# Substitutions in a nanobody modelled against a protein phosphatase 2C-like protein

The surface covered by this nanobody lay near the C-terminal end of the target sequence, that of a protein phosphatase 2C-like protein from Actinomycetes. It was built from helices and their neighbouring loops, with hydrophobic patches set among charged side chains. All structures and binding outcomes described here were computed, and none was measured.

Target: MPEITTAERAGVGLDGAPRPTEDRIVVLEHAVVLLDGATSPTPRERDGGWHSAHLAALLLDGGLRGDLADDLADAIARLAAAHDLTPGDAPSSTVAIVRWTDDTVDALVLADSPVVVFGAKTEVVSDDRLRNLRGKVTEITRWRNREGGFWVAEADPAAAHRAVRRSWPRDEVHTVLMATDGVSCGVDDYGLFPDWQSVVDITFAKGPEAVLDAVREAEANDPERVRWRRSKVHDDQALAVLRFDR

Starting nanobody: QVQLQESGGGLVQAGDSLRLSCAASGRTLSTYNTGWFRQAPGKEREFVAGIIGIVDFAHYADFVKGRFTISRDNVKNTVYLQMNSLKPEDTAVYYCAAGGGGIGRKISGGVDYWGQGTQVTVSS

The predicted pose of the binder on its target:
Amino acid sequence: MPEITTAERAGVGLDGAPRPTEDRIVVLEHAVVLLDGATSPTPRERDGGWHSAHLAALLLDGGLRGDLADDLADAIARLAAAHDLTPGDAPSSTVAIVRWTDDTVDALVLADSPVVVFGAKTEVVSDDRLRNLRGKVTEITRWRNREGGFWVAEADPAAAHRAVRRSWPRDEVHTVLMATDGVSCGVDDYGLFPDWQSVVDITFAKGPEAVLDAVREAEANDPERVRWRRSKVHDDQALAVLRFDR
Amino acid sequence: QVQLQESGGGLVQAGDSLRLSCAASGRTLSTYNTGWFRQAPGKEREFVAGIIGIVDFAHYADFVKGRFTISRDNVKNTVYLQMNSLKPEDTAVYYCAAGGGGIGRKISGGVDYWGQGTQVTVSS
Repeated sequence: MPEITTAERAGVGLDGAPRPTEDRIVVLEHAVVLLDGATSPTPRERDGGWHSAHLAALLLDGGLRGDLADDLADAIARLAAAHDLTPGDAPSSTVAIVRWTDDTVDALVLADSPVVVFGAKTEVVSDDRLRNLRGKVTEITRWRNREGGFWVAEADPAAAHRAVRRSWPRDEVHTVLMATDGVSCGVDDYGLFPDWQSVVDITFAKGPEAVLDAVREAEANDPERVRWRRSKVHDDQALAVLRFDR
Repeated sequence: QVQLQESGGGLVQAGDSLRLSCAASGRTLSTYNTGWFRQAPGKEREFVAGIIGIVDFAHYADFVKGRFTISRDNVKNTVYLQMNSLKPEDTAVYYCAAGGGGIGRKISGGVDYWGQGTQVTVSS
């Protein structure tokens, strides 16, 4: 059992008002799941927070004991059936999964919640398809769960098989970091953290909340969102760091 | 409105130590990110060391780690760069930087304020 360190914090809504987080961290016996419920462009009774919460519950219930993509597909199918969700017209979430056995560490990433694996070298598992489309197409939502587009957990179980996947021998993995984009932006967009190792170092030296604080301070110094264009002043934040070695 | 003034540069011999200071006026630096950059003649300005302000976390460029130490004194509103075991390759103008965003090895999108620079020259 690795040492698992987590932190999470709710951001604000599109209107700047406080809202419950749509990010989820789920800790299973042999896995950690990170979900980022997507903000709907139009108001919905069942929004991204609803989706991430229900998908989290189904993944926990299923136990993630099989092939990760098959298990995710099953959870999406069960969610869609239980709530009559229609592909293309449903809320969605990003998914990051890390599972370990005695022999392996496995990662699955669907959309923009990265997994970072620290061993002999640092390896980032990221699904860059949404990032690669931004600035190249006029209506990003037309490309959701489509060939040539980007893929998320929504209502179509086939999306699970579009995830970016990696596997390592267990004994080659020292630490794993999982983050939603409310944290990874500190490395990727803000340049606040010089590298992912610094995020791990801050976590163990100052606690995981310190990472969240640093991102929030940078955003507080850009309240008009002009330095870094973003839809919300403060996004939801979720961070998990798994330490396998002593 | 922050103004940064470096001091402590000069001519030293290889192996010597030198301490640079960067005094800030106009605003307290305590939660700002701060750092040091350097520029040798004919070269691009490069990152040396930084502090992520709110968490008081120092980080360094690979080439100076172990020889240089960045620190700050919030009472004096001053950032320091202690440079030990100086080499001729460390000869440069050293600039203090501060900002609300990240200060690091990438081109410094997070820098809001630059100092005027202080010359450090290390002779053989």

Residues are numbered sequentially along each chain, without an antibody numbering scheme. In the starting model, the binder's CDR2 made most of the packing contacts. I52 rested on target L192 and F193, I54 on A214 and E217, F57 on S198, D201 and I202, and H59 on P194. Binder V55 touched target A210 and hydrogen-bonded through its backbone to K206. In CDR1, T31 hydrogen-bonded to target E217, while in CDR3, R105 and D112 formed salt bridges with target D195 and R227, respectively.

Each design carried one new substitution in the binder and was compared with the reference, meaning the best design up to that point. The starting nanobody was the first reference.

1. Predicted binding strength for the G100D variant was far lower than for the reference. G100, in CDR3, had lightly touched target A218, N221, R227 and W228, and with aspartate there the nanobody could not be placed reliably. A salt bridge to R227 might have seemed plausible, but the cost of confining a carboxylate near the acidic target helix may have outweighed any attraction.

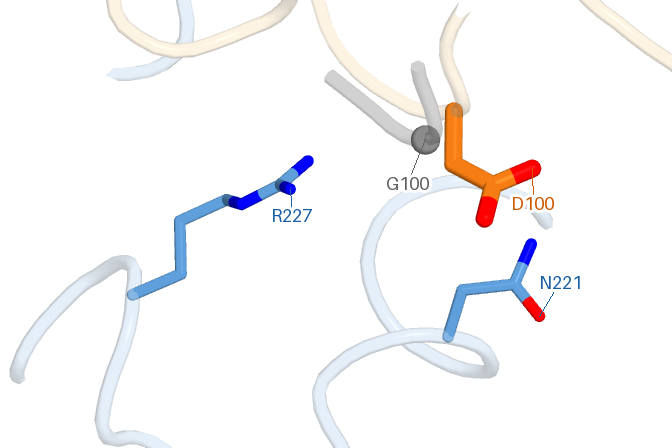
G100D beside target N221 and R227, with the old side chain in gray, the new one in orange and target residues in blue. Each close-up shows one of several predicted models, with close polar atoms joined by dashes; the text counts only contacts that most of the models share.

2. One would expect the F57I variant to bind much more weakly than the reference. The CDR2 phenylalanine had lain across target S198, D201 and I202, whereas the isoleucine variant had no well-defined binding mode. Both residues are hydrophobic, so the likely difference was shape: a short, branched side chain cannot cover a helix as a flat ring does.

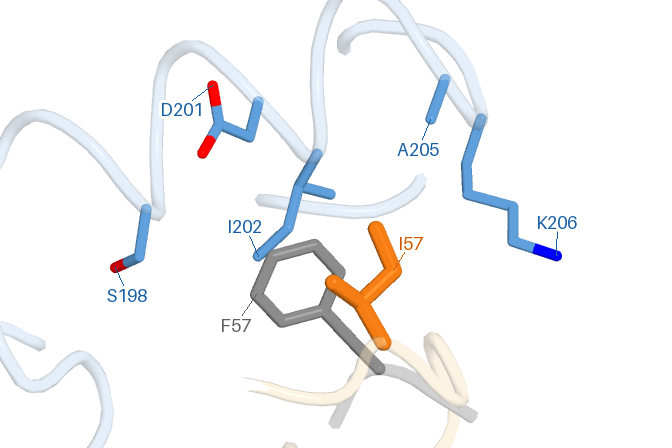
F57I with target S198, D201, I202, A205 and K206.

3. The short version for I54K: worse predicted binding. I54 in CDR2 had rested against target A214 and E217, and with lysine the position of the nanobody became uncertain. Despite the nearby glutamate, a flexible, charged side chain was probably a poor replacement for a compact hydrophobic one over the small alanine.

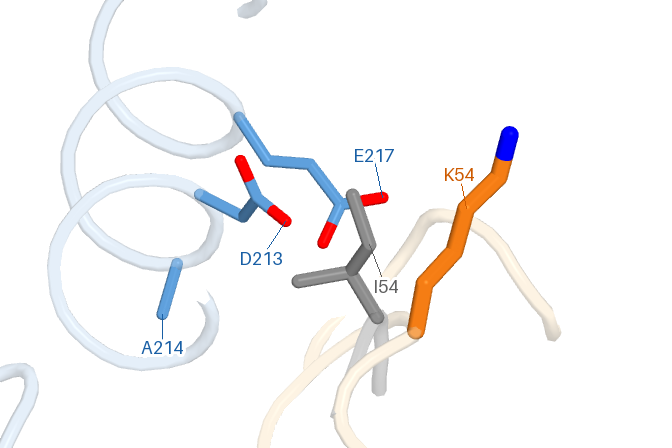
I54K with target D213, A214 and E217.

4. Binding of the R27L variant was predicted to be far weaker than that of the reference. R27 in CDR1 had only grazed target N221, yet the leucine variant yielded no trustworthy complex. So slight a contact did not explain the loss. The arginine may have supported the loop or complemented the acidic surface from a distance.

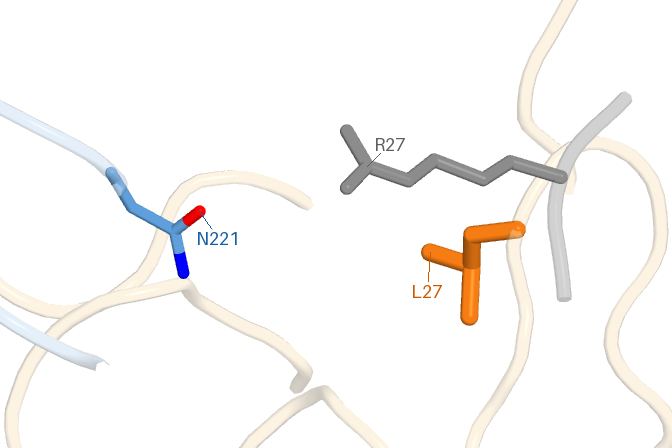
R27L near target N221.

5. The G100N variant would be expected to hold the target much less tightly than the reference did. Glycine's light contacts with target A218, N221, R227 and W228 gave way to an unresolved interface. Asparagine is a neutral counterpart of aspartate, so negative charge alone was unlikely to explain the G100D result. Short polar side chains seemed ill-suited to this spot.

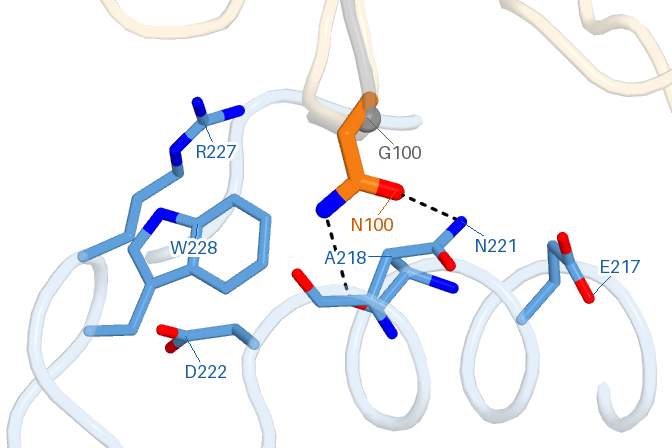
G100N among target E217, A218, N221, D222, R227 and W228.

6. For G102S, the prediction was much worse binding. This CDR3 glycine had skimmed the target loop at Y190, G191 and L192, and the serine variant could not be positioned with confidence. Glycine allows close backbone approach and unusual backbone angles, either of which even a small side chain could have prevented.

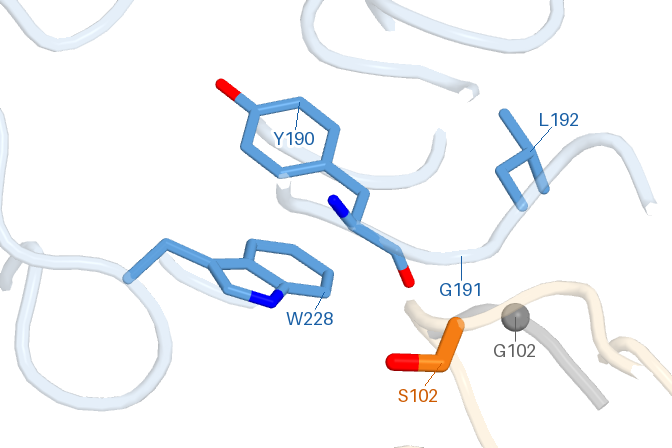
G102S, laid onto the earlier design's pose, with target Y190, G191, L192 and W228.

7. Modelled binding strength for the G101A variant fell far below that of the reference. G101 in CDR3 had made glancing contact with target R227 and W228, and adding a single methyl group left no dependable arrangement of the complex. This suggested that glycine mattered more for the shape of the loop than for its own contacts.

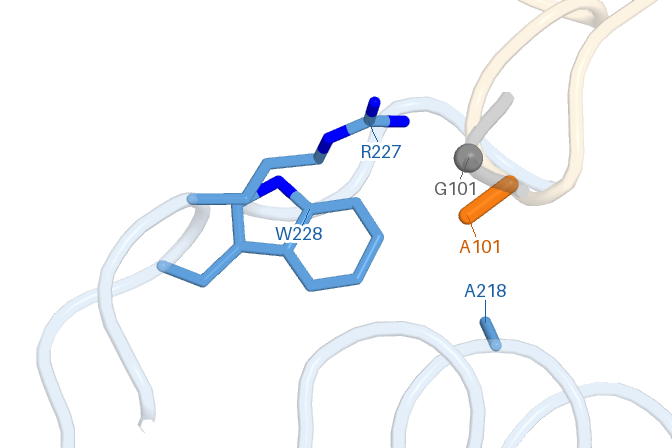
G101A with target A218, R227 and W228.

8. One would expect the G101Y variant to bind more weakly than the reference, though the drop was smaller than with alanine. An aromatic ring could in principle stack with target R227 or W228, which the glycine had brushed, but no reliable complex emerged. With both a small and a large replacement disfavored, the loop probably needed glycine's conformational freedom here.

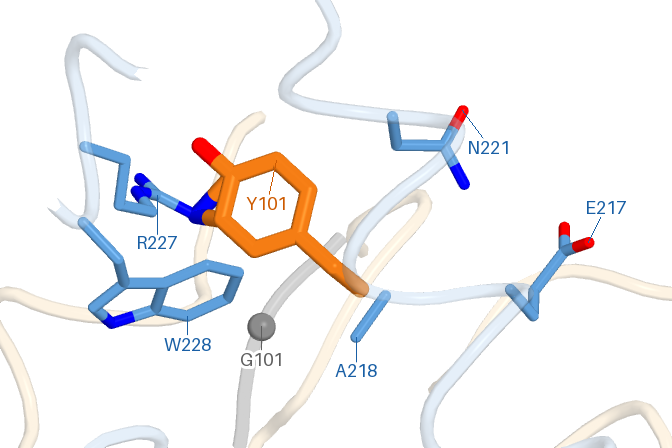
G101Y with target E217, A218, N221, R227 and W228.

9. In short, the I103V variant was predicted to bind less tightly than the reference. I103 in CDR3 had made only marginal contact with target G191, and the valine variant's placement was uncertain. The interface gave no clear reason why removing one carbon should matter, although the isoleucine may have helped to brace the binder's own loop.

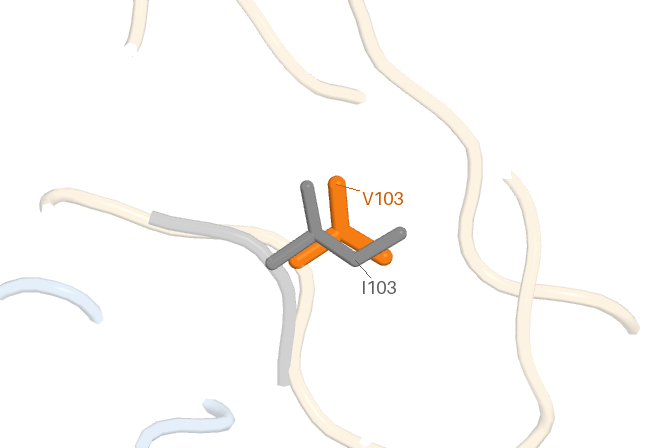
I103V, with no target residue close enough to be drawn.

10. Predicted binding strength for the G100W variant was about level with the reference, which was retained. Where glycine had brushed target A218, N221, R227 and W228, tryptophan packed against N221. Binder G102 also gained a backbone-to-backbone hydrogen bond with target G191. Lack of room was therefore an unlikely explanation for the aspartate and asparagine results. The new contacts may simply have offset the cost of giving up glycine.

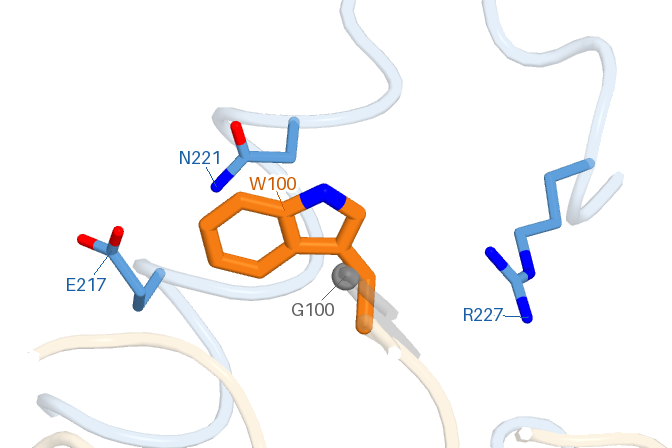
G100W with target E217, N221 and R227.

11. The I54W variant was expected to bind far more weakly than the reference. Isoleucine's fit against target A214 and E217 was replaced by no consistent binding mode, and the drop exceeded that for lysine. The indole was presumably too bulky to sit against the helix, so hydrophobicity seemed useful here only at the right size.

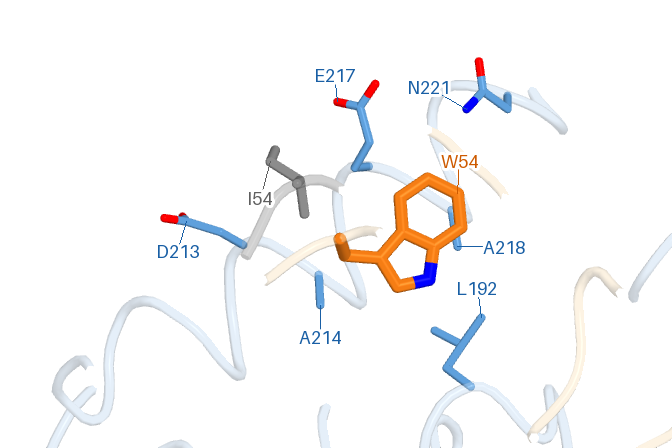
I54W with target L192, D213, A214, E217, A218 and N221.

12. For D56S, the outlook was much worse predicted binding. D56 in CDR2 had just reached target K206, without a steady salt bridge, and the serine variant could not be seated reliably. The contact alone did not account for this. Aspartate may have offered a longer-range attraction to the lysine or stabilized the loop between V55 and F57.

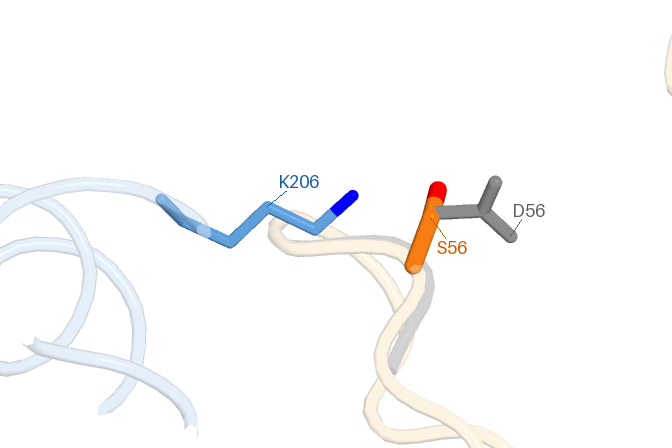
D56S near target K206.

13. Binding of the F57Y variant was predicted to be stronger than that of the reference. Tyrosine kept phenylalanine's packing against target S198, D201 and I202 and added a hydrogen bond to D201, while binder V55 gained contact with I202. Taken with F57I, this suggested that the site suited an aromatic ring, with a hydroxyl able to engage the acid beside it. F57Y was carried forward in the new reference.

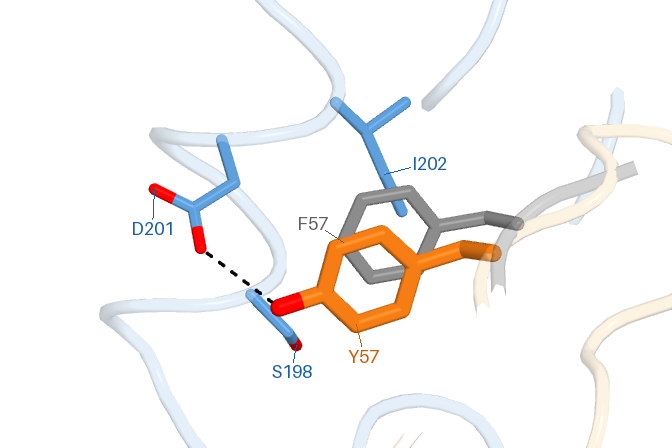
F57Y with target S198, D201 and I202.

14. One would expect the G99S variant to bind much more tightly than the F57Y reference. G99 in CDR3 had made no steady contact with the target, whereas serine hydrogen-bonded to R227. Further along the loop, binder S108 gained hydrogen bonds to target W228 and the backbone of D189, and packed against Y190. The small hydroxyl side chain may have anchored CDR3 so that a longer stretch could settle onto the target. The reference now carried both F57Y and G99S.

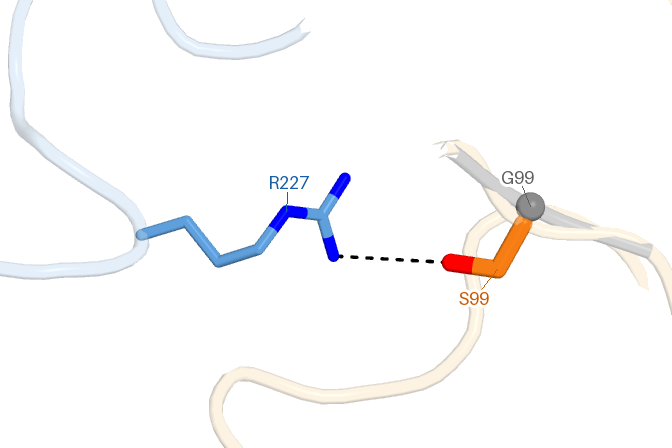
G99S with target R227.

15. The short version for G100P: far worse predicted binding. Proline packed against target N221 and R227, which glycine had touched only lightly, along with A218. However, binder S108 lost its contact with target Y190 and its hydrogen bond to W228. The rigid proline backbone probably reshaped CDR3, so that closer local contact came at the expense of interactions further along.

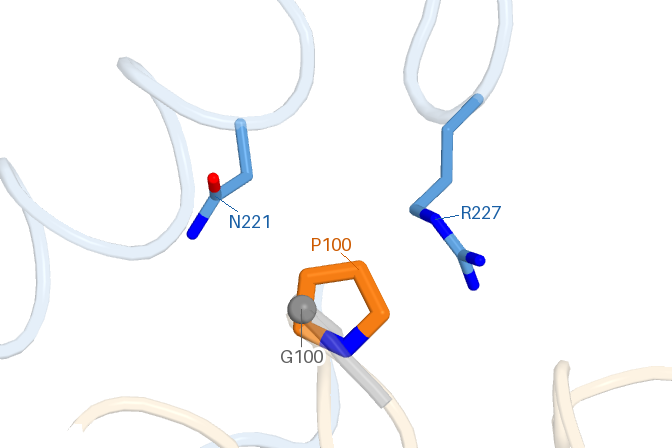
G100P with target N221 and R227.

16. Computed binding strength for the Y32E variant was far below that of the reference. Y32 in CDR1 had lightly contacted target N221, and with glutamate the complex was poorly defined. The substitution removed a ring that may have supported the binder's loops and brought a negative charge toward an acidic helix. These effects could not be separated.

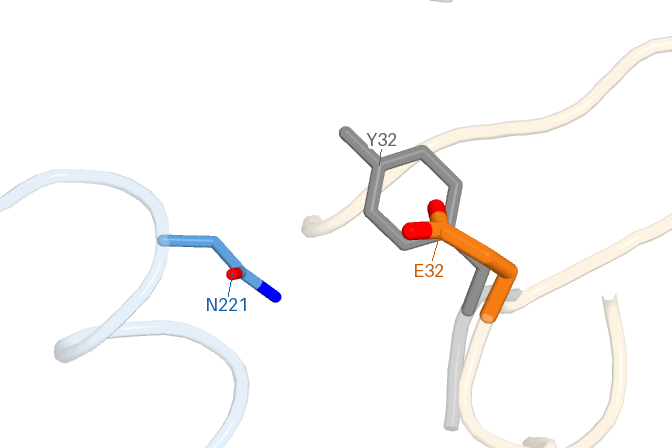
Y32E near target N221.

17. The S108N variant would be expected to bind about as tightly as the reference, which stayed unchanged. Like serine, asparagine at this CDR3 position hydrogen-bonded to the backbone of target D189 and lay against Y190. A hydrogen bond to W228 also remained, made through the binder's backbone. Either small polar residue seemed able to serve this site.

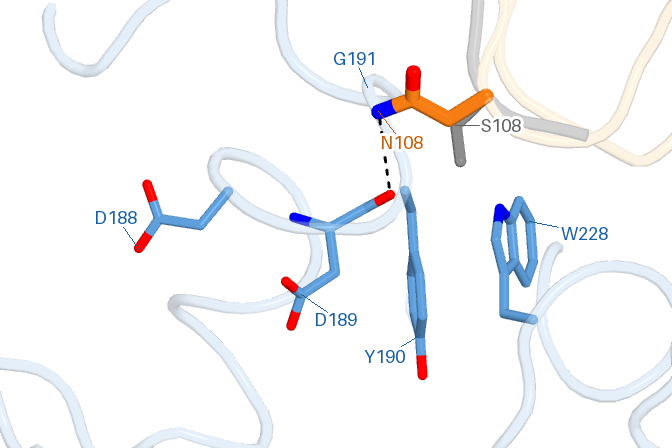
S108N with target D188, D189, Y190, G191 and W228.

The best design overall carried F57Y and G99S. It was predicted to bind far better than the starting nanobody, with a confidently modelled interface.

Final nanobody: QVQLQESGGGLVQAGDSLRLSCAASGRTLSTYNTGWFRQAPGKEREFVAGIIGIVDYAHYADFVKGRFTISRDNVKNTVYLQMNSLKPEDTAVYYCAASGGGIGRKISGGVDYWGQGTQVTVSS

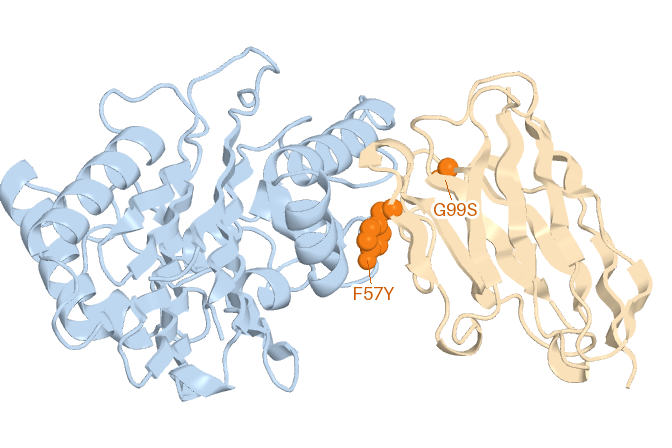
The whole final complex, with the target in pale blue, the binder in pale orange and the side chains that differ from the start as orange spheres.

The predictions favored a binder that covered the target's helices with CDR2 and engaged its loops with CDR3. Position 57 called for an aromatic ring over target S198, D201 and I202, preferably tyrosine for its hydrogen bond to D201. Position 54 suited a compact hydrophobic side chain against target D213, A214 and E217. Binder I52, V55 and H59 completed the packing, and T31 hydrogen-bonded to target E217, although these four were never varied.

Target R227 was the focus for CDR3. In the final model it formed hydrogen bonds with binder S99 and the backbones of G109 and G110, and a salt bridge with D112. Serine was favored at position 99, and serine or asparagine at 108 to meet target D189, Y190 and W228.

The predictions argued against lysine or tryptophan at 54, isoleucine at 57, and aspartate, asparagine or proline at 100, where tryptophan was merely tolerated. They also favored keeping binder G101, G102, R27, Y32, D56 and I103. Each touched the target only lightly, yet every substitution tried at these positions weakened predicted binding.